The target is a bacterial YcfA family protein.

Target sequence: MQRDKSKVEKGLLTKGFRVNENDHHYFIYYTQECKKTTVKTKTSHTKKMKTISDHLLSQMAKQCRLTKSDFLDLIDCPLTQDKYEQILKDRDILK

Starting minibinder sequence: GEEEEEEEERELERLAREIARALRRLGVRVLRLSAYRSDDDLFIYIILQSGRVLVMDSVEEARAALRAVRRALSQ

The predicted pose of the binder on its target:
Amino acid sequence: MQRDKSKVEKGLLTKGFRVNENDHHYFIYYTQECKKTTVKTKTSHTKKMKTISDHLLSQMAKQCRLTKSDFLDLIDCPLTQDKYEQILKDRDILK
Amino acid sequence: GEEEEEEEERELERLAREIARALRRLGVRVLRLSAYRSDDDLFIYIILQSGRVLVMDSVEEARAALRAVRRALSQ
Repeated sequence: MQRDKSKVEKGLLTKGFRVNENDHHYFIYYTQECKKTTVKTKTSHTKKMKTISDHLLSQMAKQCRLTKSDFLDLIDCPLTQDKYEQILKDRDILK
Repeated sequence: GEEEEEEEERELERLAREIARALRRLGVRVLRLSAYRSDDDLFIYIILQSGRVLVMDSVEEARAALRAVRRALSQ
């Protein structure tokens, strides 16, 4: 099951990720205290690719330290930034 | 066409600046107003000091956001 690339990117931006244009088009998670973390993912910039395949969505989820289901919830709204940040803390990824 | 898309992008940018101005009148500090282009899509996002991010990719969405901020100014 694929997703629209622009909608995935909008979701990431909405949930605290920021674009790092200097190092490719990586999305890096910043905490609600505006602190840069080591959690990052990227979207493909293959010419004219407008959707992200199911396989690539699974790889992005892993990079965000989430199950695919939780990643889709992050992108599609139900998983809030607050809860995402708590997941990262519970897994000792933040701190 | 291309002319219509460019006009919409310019309007989106204008509305984003108006949103940032309105937020400042509310006393909300805007850390960054930035744009990100993904292929043919333009995103404008506004990072607030609270860490919240407003993201918009259409004029309709930006007008709705501006209306909401203006309602907050009037209480």

All structures and binding changes described here are computed predictions, not experimental measurements.

## Design 1: positions 43 and 61

What happens when the binder takes F to E at position 43 and E to D at position 61? It is predicted to bind worse than the starting design, which remains the baseline.

F43, on the binder's second strand, rests against the target's helical residues S6, K10 and L13, while E61, on the binder's second helix, forms a salt bridge with target K10. The variant cannot be placed reliably. A charge beside hydrophobic L13 is a plausible cause, though the shorter acid at 61 may contribute.

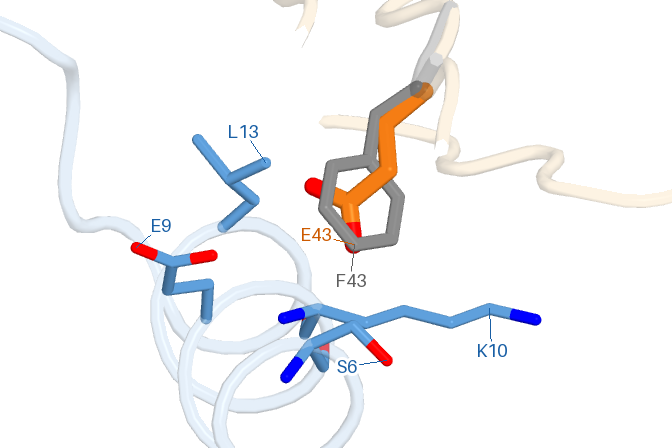
F to E at position 43, laid onto the baseline's pose, with the old side chain gray, the new one orange and target S6, E9, K10 and L13 blue. In every panel, a dashed line is a polar contact in that particular model; the text goes by what most predictions agree on, which may be fewer bonds.

## Design 2: position 36

How does Y to L at position 36 fare? It comes out behind in the prediction and is dropped.

Y36, on the binder's first strand, hydrogen-bonds to target E9 and lies against E9, V19 and F27. Leucine has neither the hydroxyl nor the ring, and the variant's pose is uncertain. This particular baseline may depend on one or both.

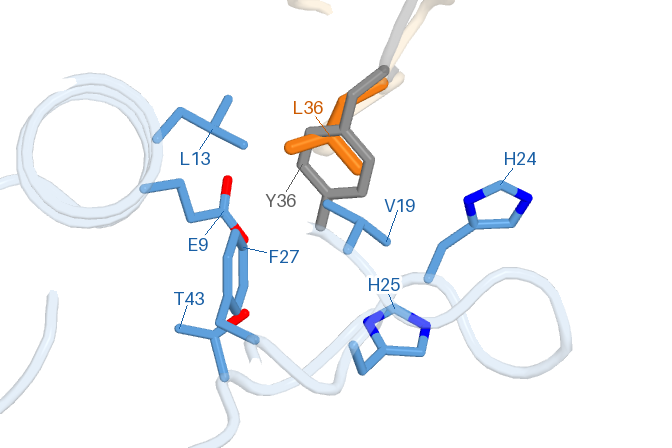
Y to L at position 36, near target E9, V19, H25 and F27.

## Design 3: positions 43 and 51

What follows from F to M at position 43 with G to Q at position 51? The pair is predicted to be harmless but brings no gain, so the baseline stays.

The binder's M43 keeps contact with target S6 and K10 but loses L13. On the third strand, G51 only grazes target Q32, C34 and Q81, whereas glutamine settles against Q32. The loss and gain may cancel, or both may be minor.

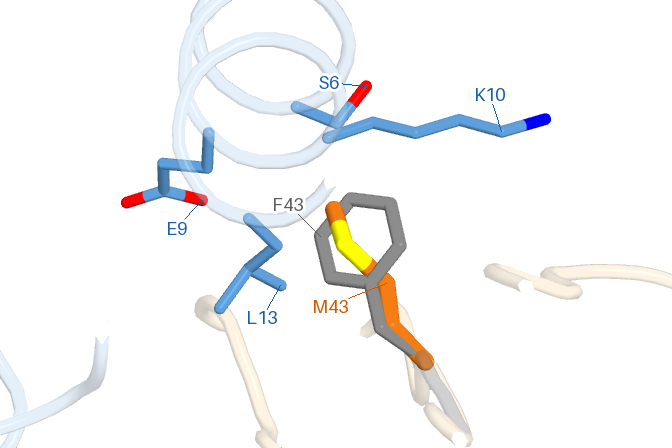
F to M at position 43, with target S6, E9, K10 and L13.

## Design 4: positions 47 and 51

How does the binder respond to I to Y at position 47 and G to L at position 51? The modelled interface deteriorates, and neither is kept.

In the baseline, second-strand I47 leans on target R18, and G51 skims the target's loop residues Q32 and C34. Both replacements are bulkier, so crowding is possible, but without a dependable pose neither can be singled out.

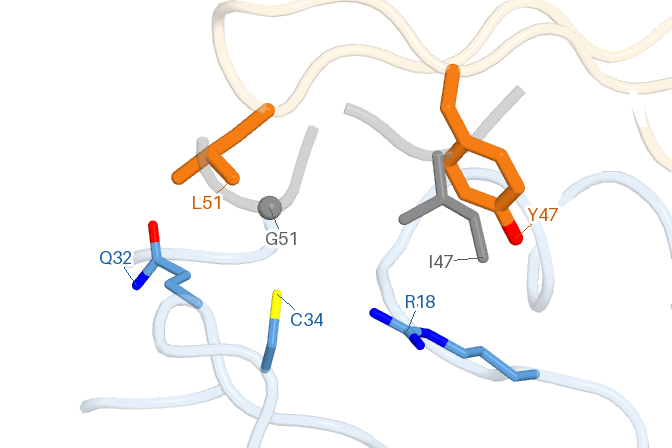
I to Y at position 47 and G to L at position 51, with target R18, Q32 and C34.

## Design 5: position 55

What difference does V to I at position 55 make? The substitution is predicted to be harmful, so valine stays.

V55, on the binder's third strand, nestles among target K10, L13 and T14. Isoleucine is also hydrophobic and branched, with just one more carbon, yet the variant has no clear binding arrangement. This suggests there is little spare room against the target helix.

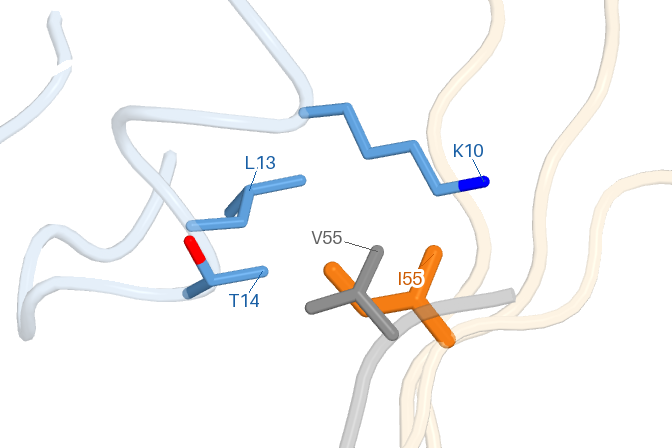
V to I at position 55, facing target K10, L13 and T14.

## Design 6: positions 50 and 57

Where do S to R at position 50 and D to A at position 57 leave the binder? It comes out about level in the prediction, and the baseline is unchanged.

Both sit in binder loops. Position 50 only brushes target Q32 with either side chain. D57 touches target K10 and forms a salt bridge with it, while alanine makes no lasting contact. That bridge appears dispensable here, perhaps because binder E61 also pairs with K10.

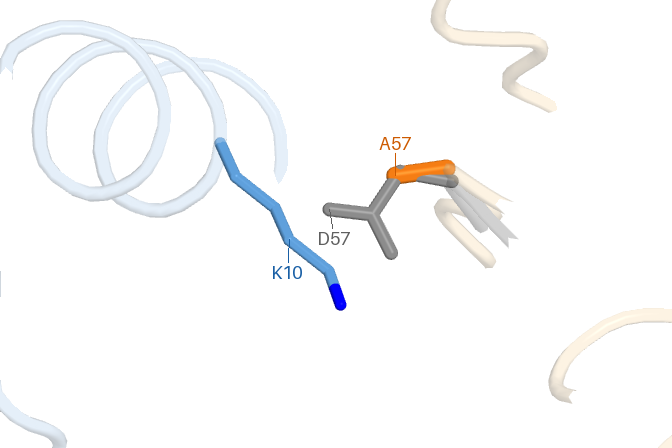
D to A at position 57, beside target K10.

## Design 7: positions 43 and 47

What comes of F to L at position 43 with I to E at position 47? This design is predicted to bind more weakly and is set aside.

The original side chains cover target S6, K10 and L13 from position 43, and R18 from position 47. Glutamate could in principle pair with that arginine, but no trustworthy pose emerges. Either substitution could be responsible on this evidence.

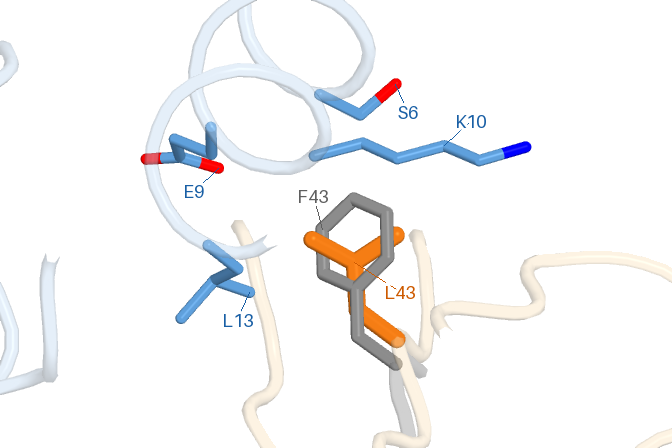
F to L at position 43, with target S6, E9, K10 and L13.

## Design 8: positions 35 and 47

What if I to E at position 47 comes with A to T at position 35 instead? The pair falls behind in the prediction and is not kept.

A35, on the binder's first strand, has no persistent target contact, and the variant's placement is unresolved. Since both designs containing E47 lose ground, a reasonable inference is that target R18 is better served by nonpolar contact along its side chain than by an opposite charge here.

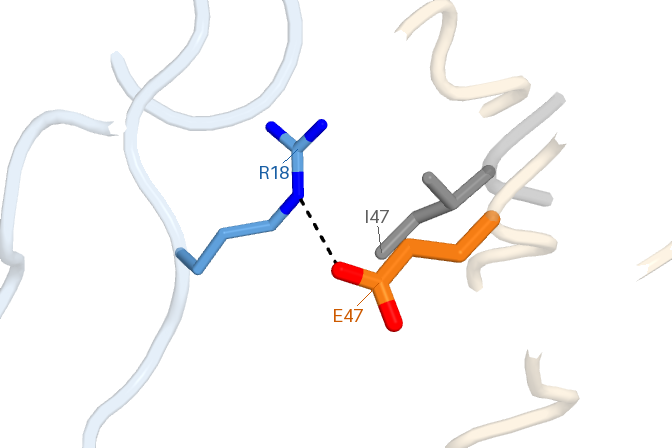
I to E at position 47, beside target R18.

## Design 9: position 36

What does Y to R at position 36 do? The binder is predicted to bind worse, and the baseline keeps tyrosine.

Arginine might complement target E9, the hydrogen-bond partner of binder Y36, but it must also face the target's hydrophobic V19 and F27. The new contacts cannot be established. A charged group probably suits that patch poorly.

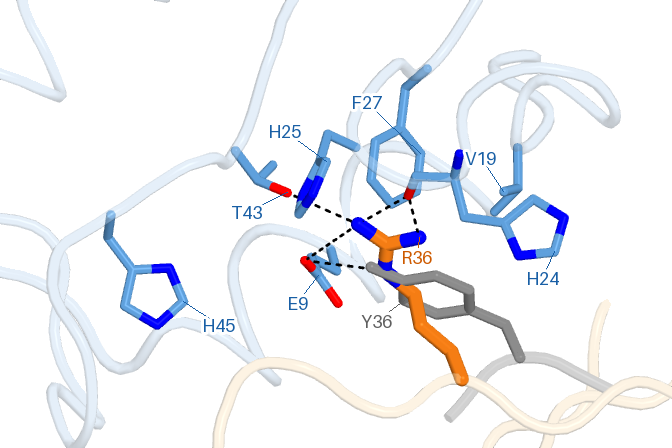
Y to R at position 36, near target E9, V19, H25 and F27.

## Design 10: positions 41 and 43

How do D to I at position 41 and F to L at position 43 fare together? The modelled interface improves, and this becomes the baseline.

On the binder's second strand, I41 trades a hydrogen bond to target S6 for packing against it. L43 retains target K10 and L13 and meets E9 in place of S6. Binder Y36 also gains contact with target H25, and binder S38 with target S6. The two aliphatic side chains may fit the helix better, though their contributions cannot be separated.

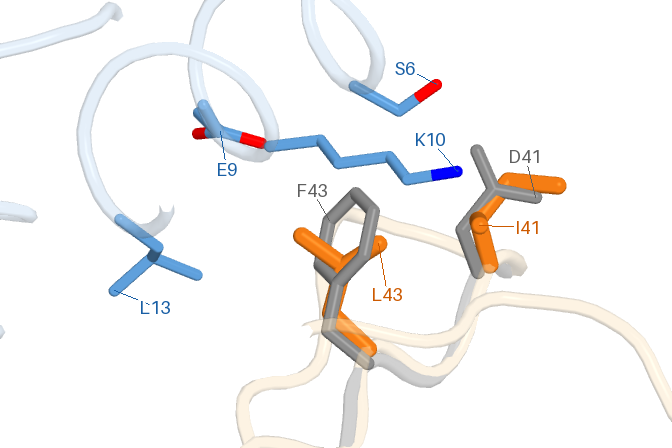
D to I at position 41 and F to L at position 43, with target S6, E9, K10 and L13.

## Design 11: positions 45 and 61

What is the effect of Y to D at position 45 with E to Q at position 61? The design comes out far behind in the prediction and is discarded.

Y45, on the binder's second strand, covers target L13, and binder E61 pairs with target K10. The variant has no credible pose. Putting a short acid by a hydrophobic residue while neutralizing a salt bridge could cost at both sites.

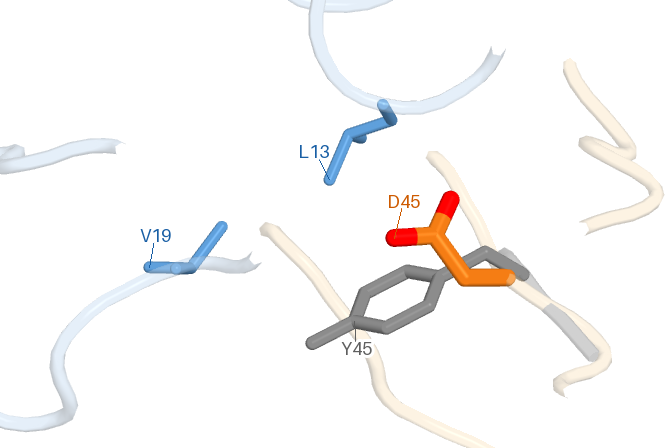
Y to D at position 45, laid onto the baseline's pose, with target L13 and V19.

## Design 12: positions 32 and 39

How does the binder take R to I at position 32 and D to F at position 39? It is predicted to bind more weakly, so neither carries forward.

First-strand position 32 merely swaps a faint contact with target E21 for one with R18. In a binder loop, D39 forms a salt bridge with target K5 and touches K47, whereas F39 lies against target K48 and K50. Losing the charge pair in these lysine-rich surroundings seems the likelier cost.

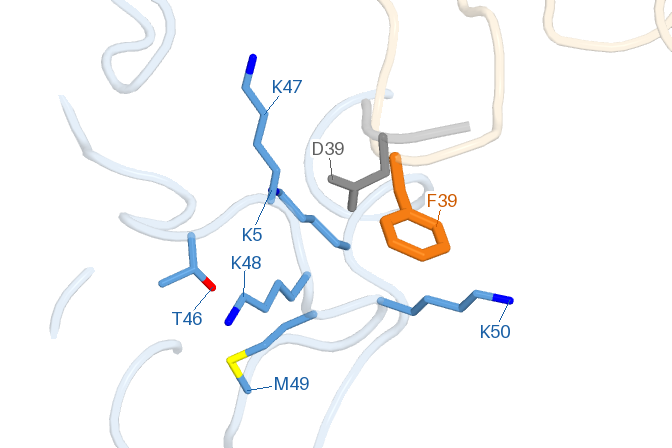
D to F at position 39, near target K5, K47, K48 and K50.

## Design 13: positions 48 and 49

What about L to M at position 48 with Q to T at position 49? The pair is predicted to be helpful, and both join the baseline.

At the end of the binder's second strand, M48 just reaches target C34, where leucine has no steady contact. Loop position 49 grazes C34 before and after. These marginal contacts do not explain the gain.

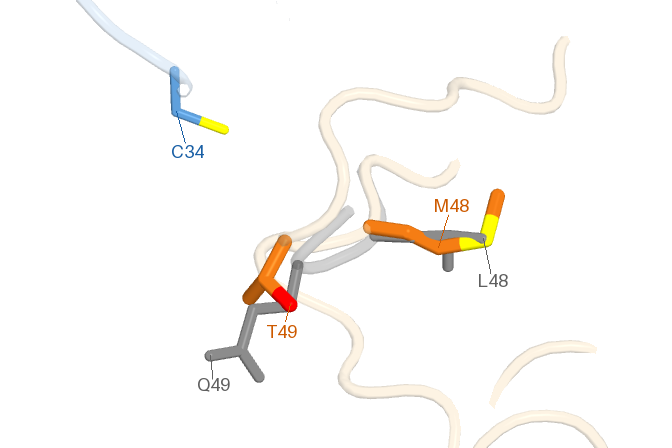
L to M at position 48 and Q to T at position 49, beside target C34.

## Design 14: positions 51 and 61

Where do G to A at position 51 and E to Q at position 61 lead? The modelled interface deteriorates, and the baseline stands.

Binder A51 stays in light contact with target Q32 and Q81 but no longer brushes C34. Binder Q61 makes a hydrogen bond to target K10 in place of the salt bridge, and binder D57 loses a bridge to target K7. Weaker charge pairing is a plausible reason, although the alanine may also matter.

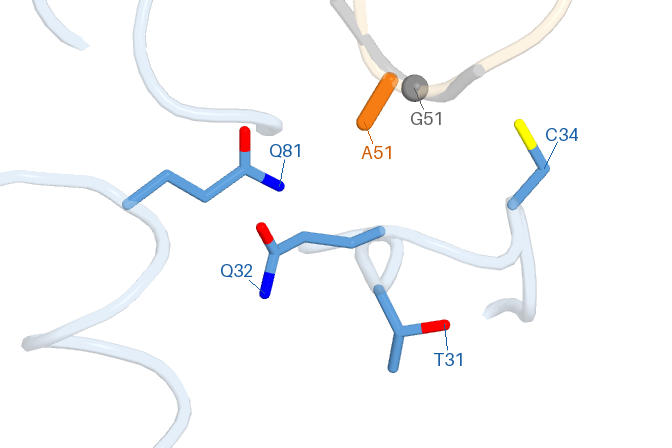
G to A at position 51, with target T31, Q32, C34 and Q81.

## Design 15: positions 36 and 61

What results from Y to W at position 36 with E to Q at position 61? This design is predicted to bind far worse and is dropped.

It removes the hydroxyl that bonds to target E9 and the charge that pairs with target K10, and no reliable pose is found. The drop exceeds that of design 14, which shares Q61, suggesting that tryptophan fits poorly beside target V19 and F27.

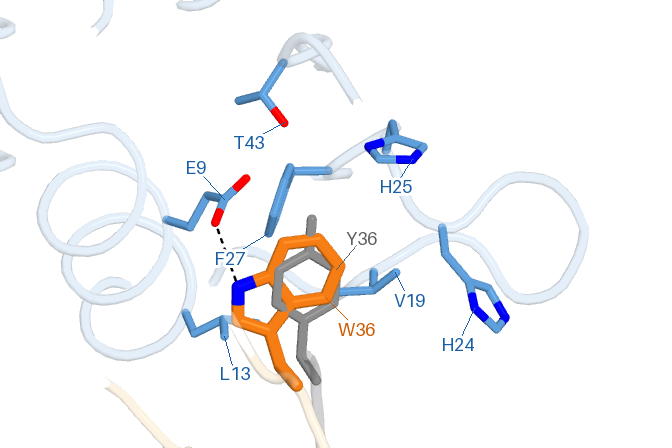
Y to W at position 36, near target E9, V19, H25 and F27.

## Design 16: position 53

How does V to T at position 53 compare? It comes out ahead in the prediction and becomes the baseline.

This third-strand binder residue only skims target L13 and T14, before and after. Threonine keeps valine's branched shape but replaces a methyl with a hydroxyl, which might suit a partly exposed edge. The contacts themselves offer no explanation.

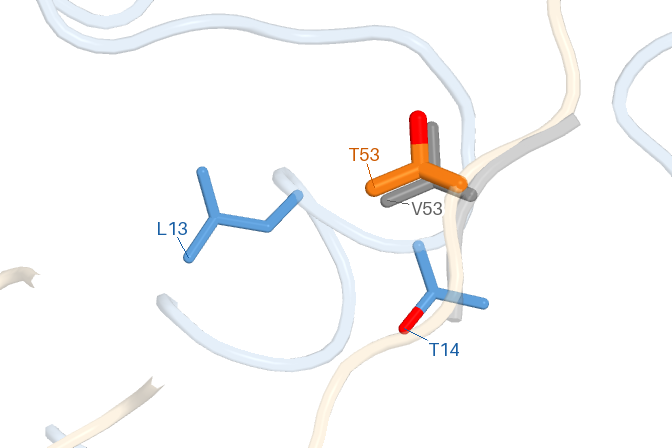
V to T at position 53, with target L13 and T14.

## Design 17: positions 24 and 36

What happens with R to E at position 24 and Y to L at position 36? The binder is predicted to bind more tightly, and both enter the baseline.

Position 24, on the binder's first helix, has no sustained target contact either way. L36 gives up tyrosine's hydrogen bonds to target E9 and H25, but keeps its packing against E9, V19 and F27 and extends it to E21 and H25. The backbone of binder G51 gains a hydrogen bond to target Q81.

The same leucine is predicted to be harmful in design 2. The substitutions adopted since then may let it sit differently, or E24 may contribute indirectly.

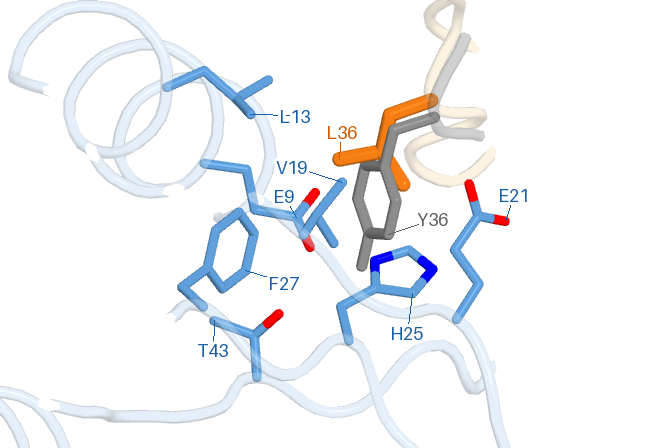
Y to L at position 36, near target E9, V19, E21, H25 and F27.

## Design 18: positions 50 and 69

What do S to R at position 50 and V to A at position 69 bring? Together they are predicted to be harmful, and neither is retained.

Binder position 50 still only grazes target Q32, and second-helix position 69 makes no regular target contact. Binder G51 loses its hydrogen bond to target Q81 and gains a backbone-to-backbone one with Q32. That exchange may be unfavorable, or the smaller alanine may loosen the binder's own fold.

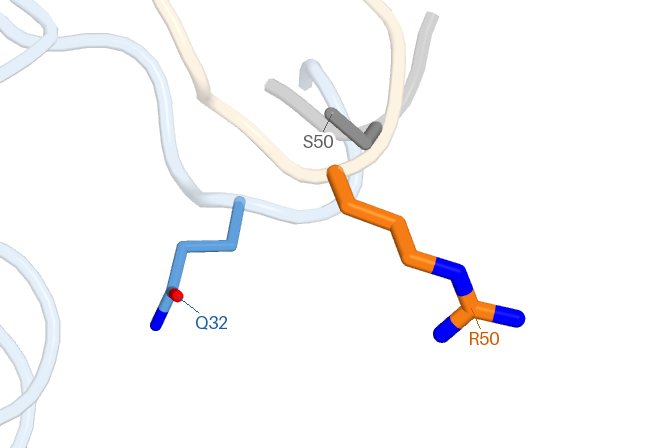
S to R at position 50, beside target Q32.

## Design 19: positions 37 and 38

How do R to W at position 37 and S to Q at position 38 fare? The modelled interface deteriorates sharply, leaving the baseline in place.

On the binder's first strand, R37 scarcely reaches target H25, while S38 sits against target S6 and hydrogen-bonds to E9. The variant cannot be positioned with confidence. Glutamine may be too long for serine's place, though the bulky tryptophan could also be responsible.

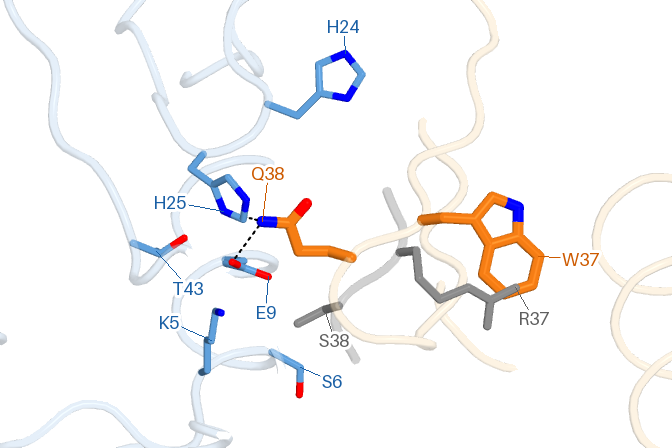
R to W at position 37 and S to Q at position 38, near target S6, E9 and H25.

## The resulting binder

Design 17 is the best overall and comes out far ahead of the start in the prediction. It combines the substitutions of designs 10, 13, 16 and 17, giving the binder E24, L36, I41, L43, M48, T49 and T53.

Final sequence: GEEEEEEEERELERLAREIARALERLGVRVLRLSALRSDDILLIYIIMTSGRTLVMDSVEEARAALRAVRRALSQ

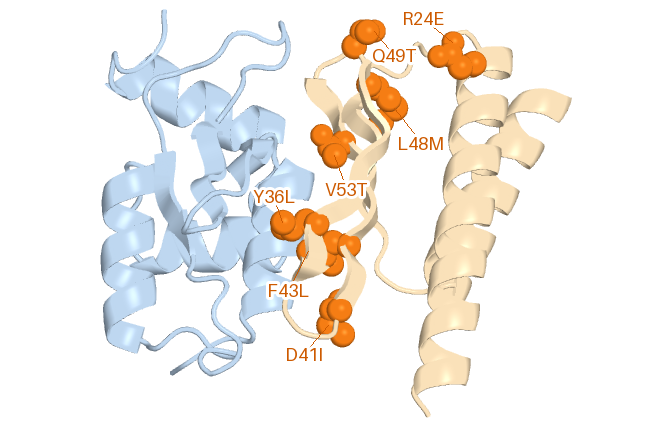
The whole final complex, with the target pale blue, the binder pale orange and side chains that differ from the start as orange spheres.

## What this target wants

The predictions favor a largely hydrophobic strand face with closely matched side-chain sizes. Binder I41, L43, Y45 and V55 cover the target helix from S6 to T14, with T53 alongside, resting on target L13 in the final model. Binder I47 gives target R18 a nonpolar partner. At position 36, facing target V19 and F27, tyrosine is preferred in the starting context, while leucine features in the best design.

Around that face, the favored design keeps a small S38 to hydrogen-bond with target E9, and G51, whose backbone bonds to target Q81. Its acids meet the target's lysines: D39 with K5, D40 with K50, D57 with K7 and K10, and E61 with K10. Of these, D57 appears replaceable in the starting context, and D40 is untested.

The predictions disfavor isoleucine at 55 and arginine at 36. They also go against designs with acids at 43, 45 or 47, tryptophan at 36, bulkier residues at 37 and 38, or no negative charge at 39 or 61, although those lessons come from paired substitutions and are less certain.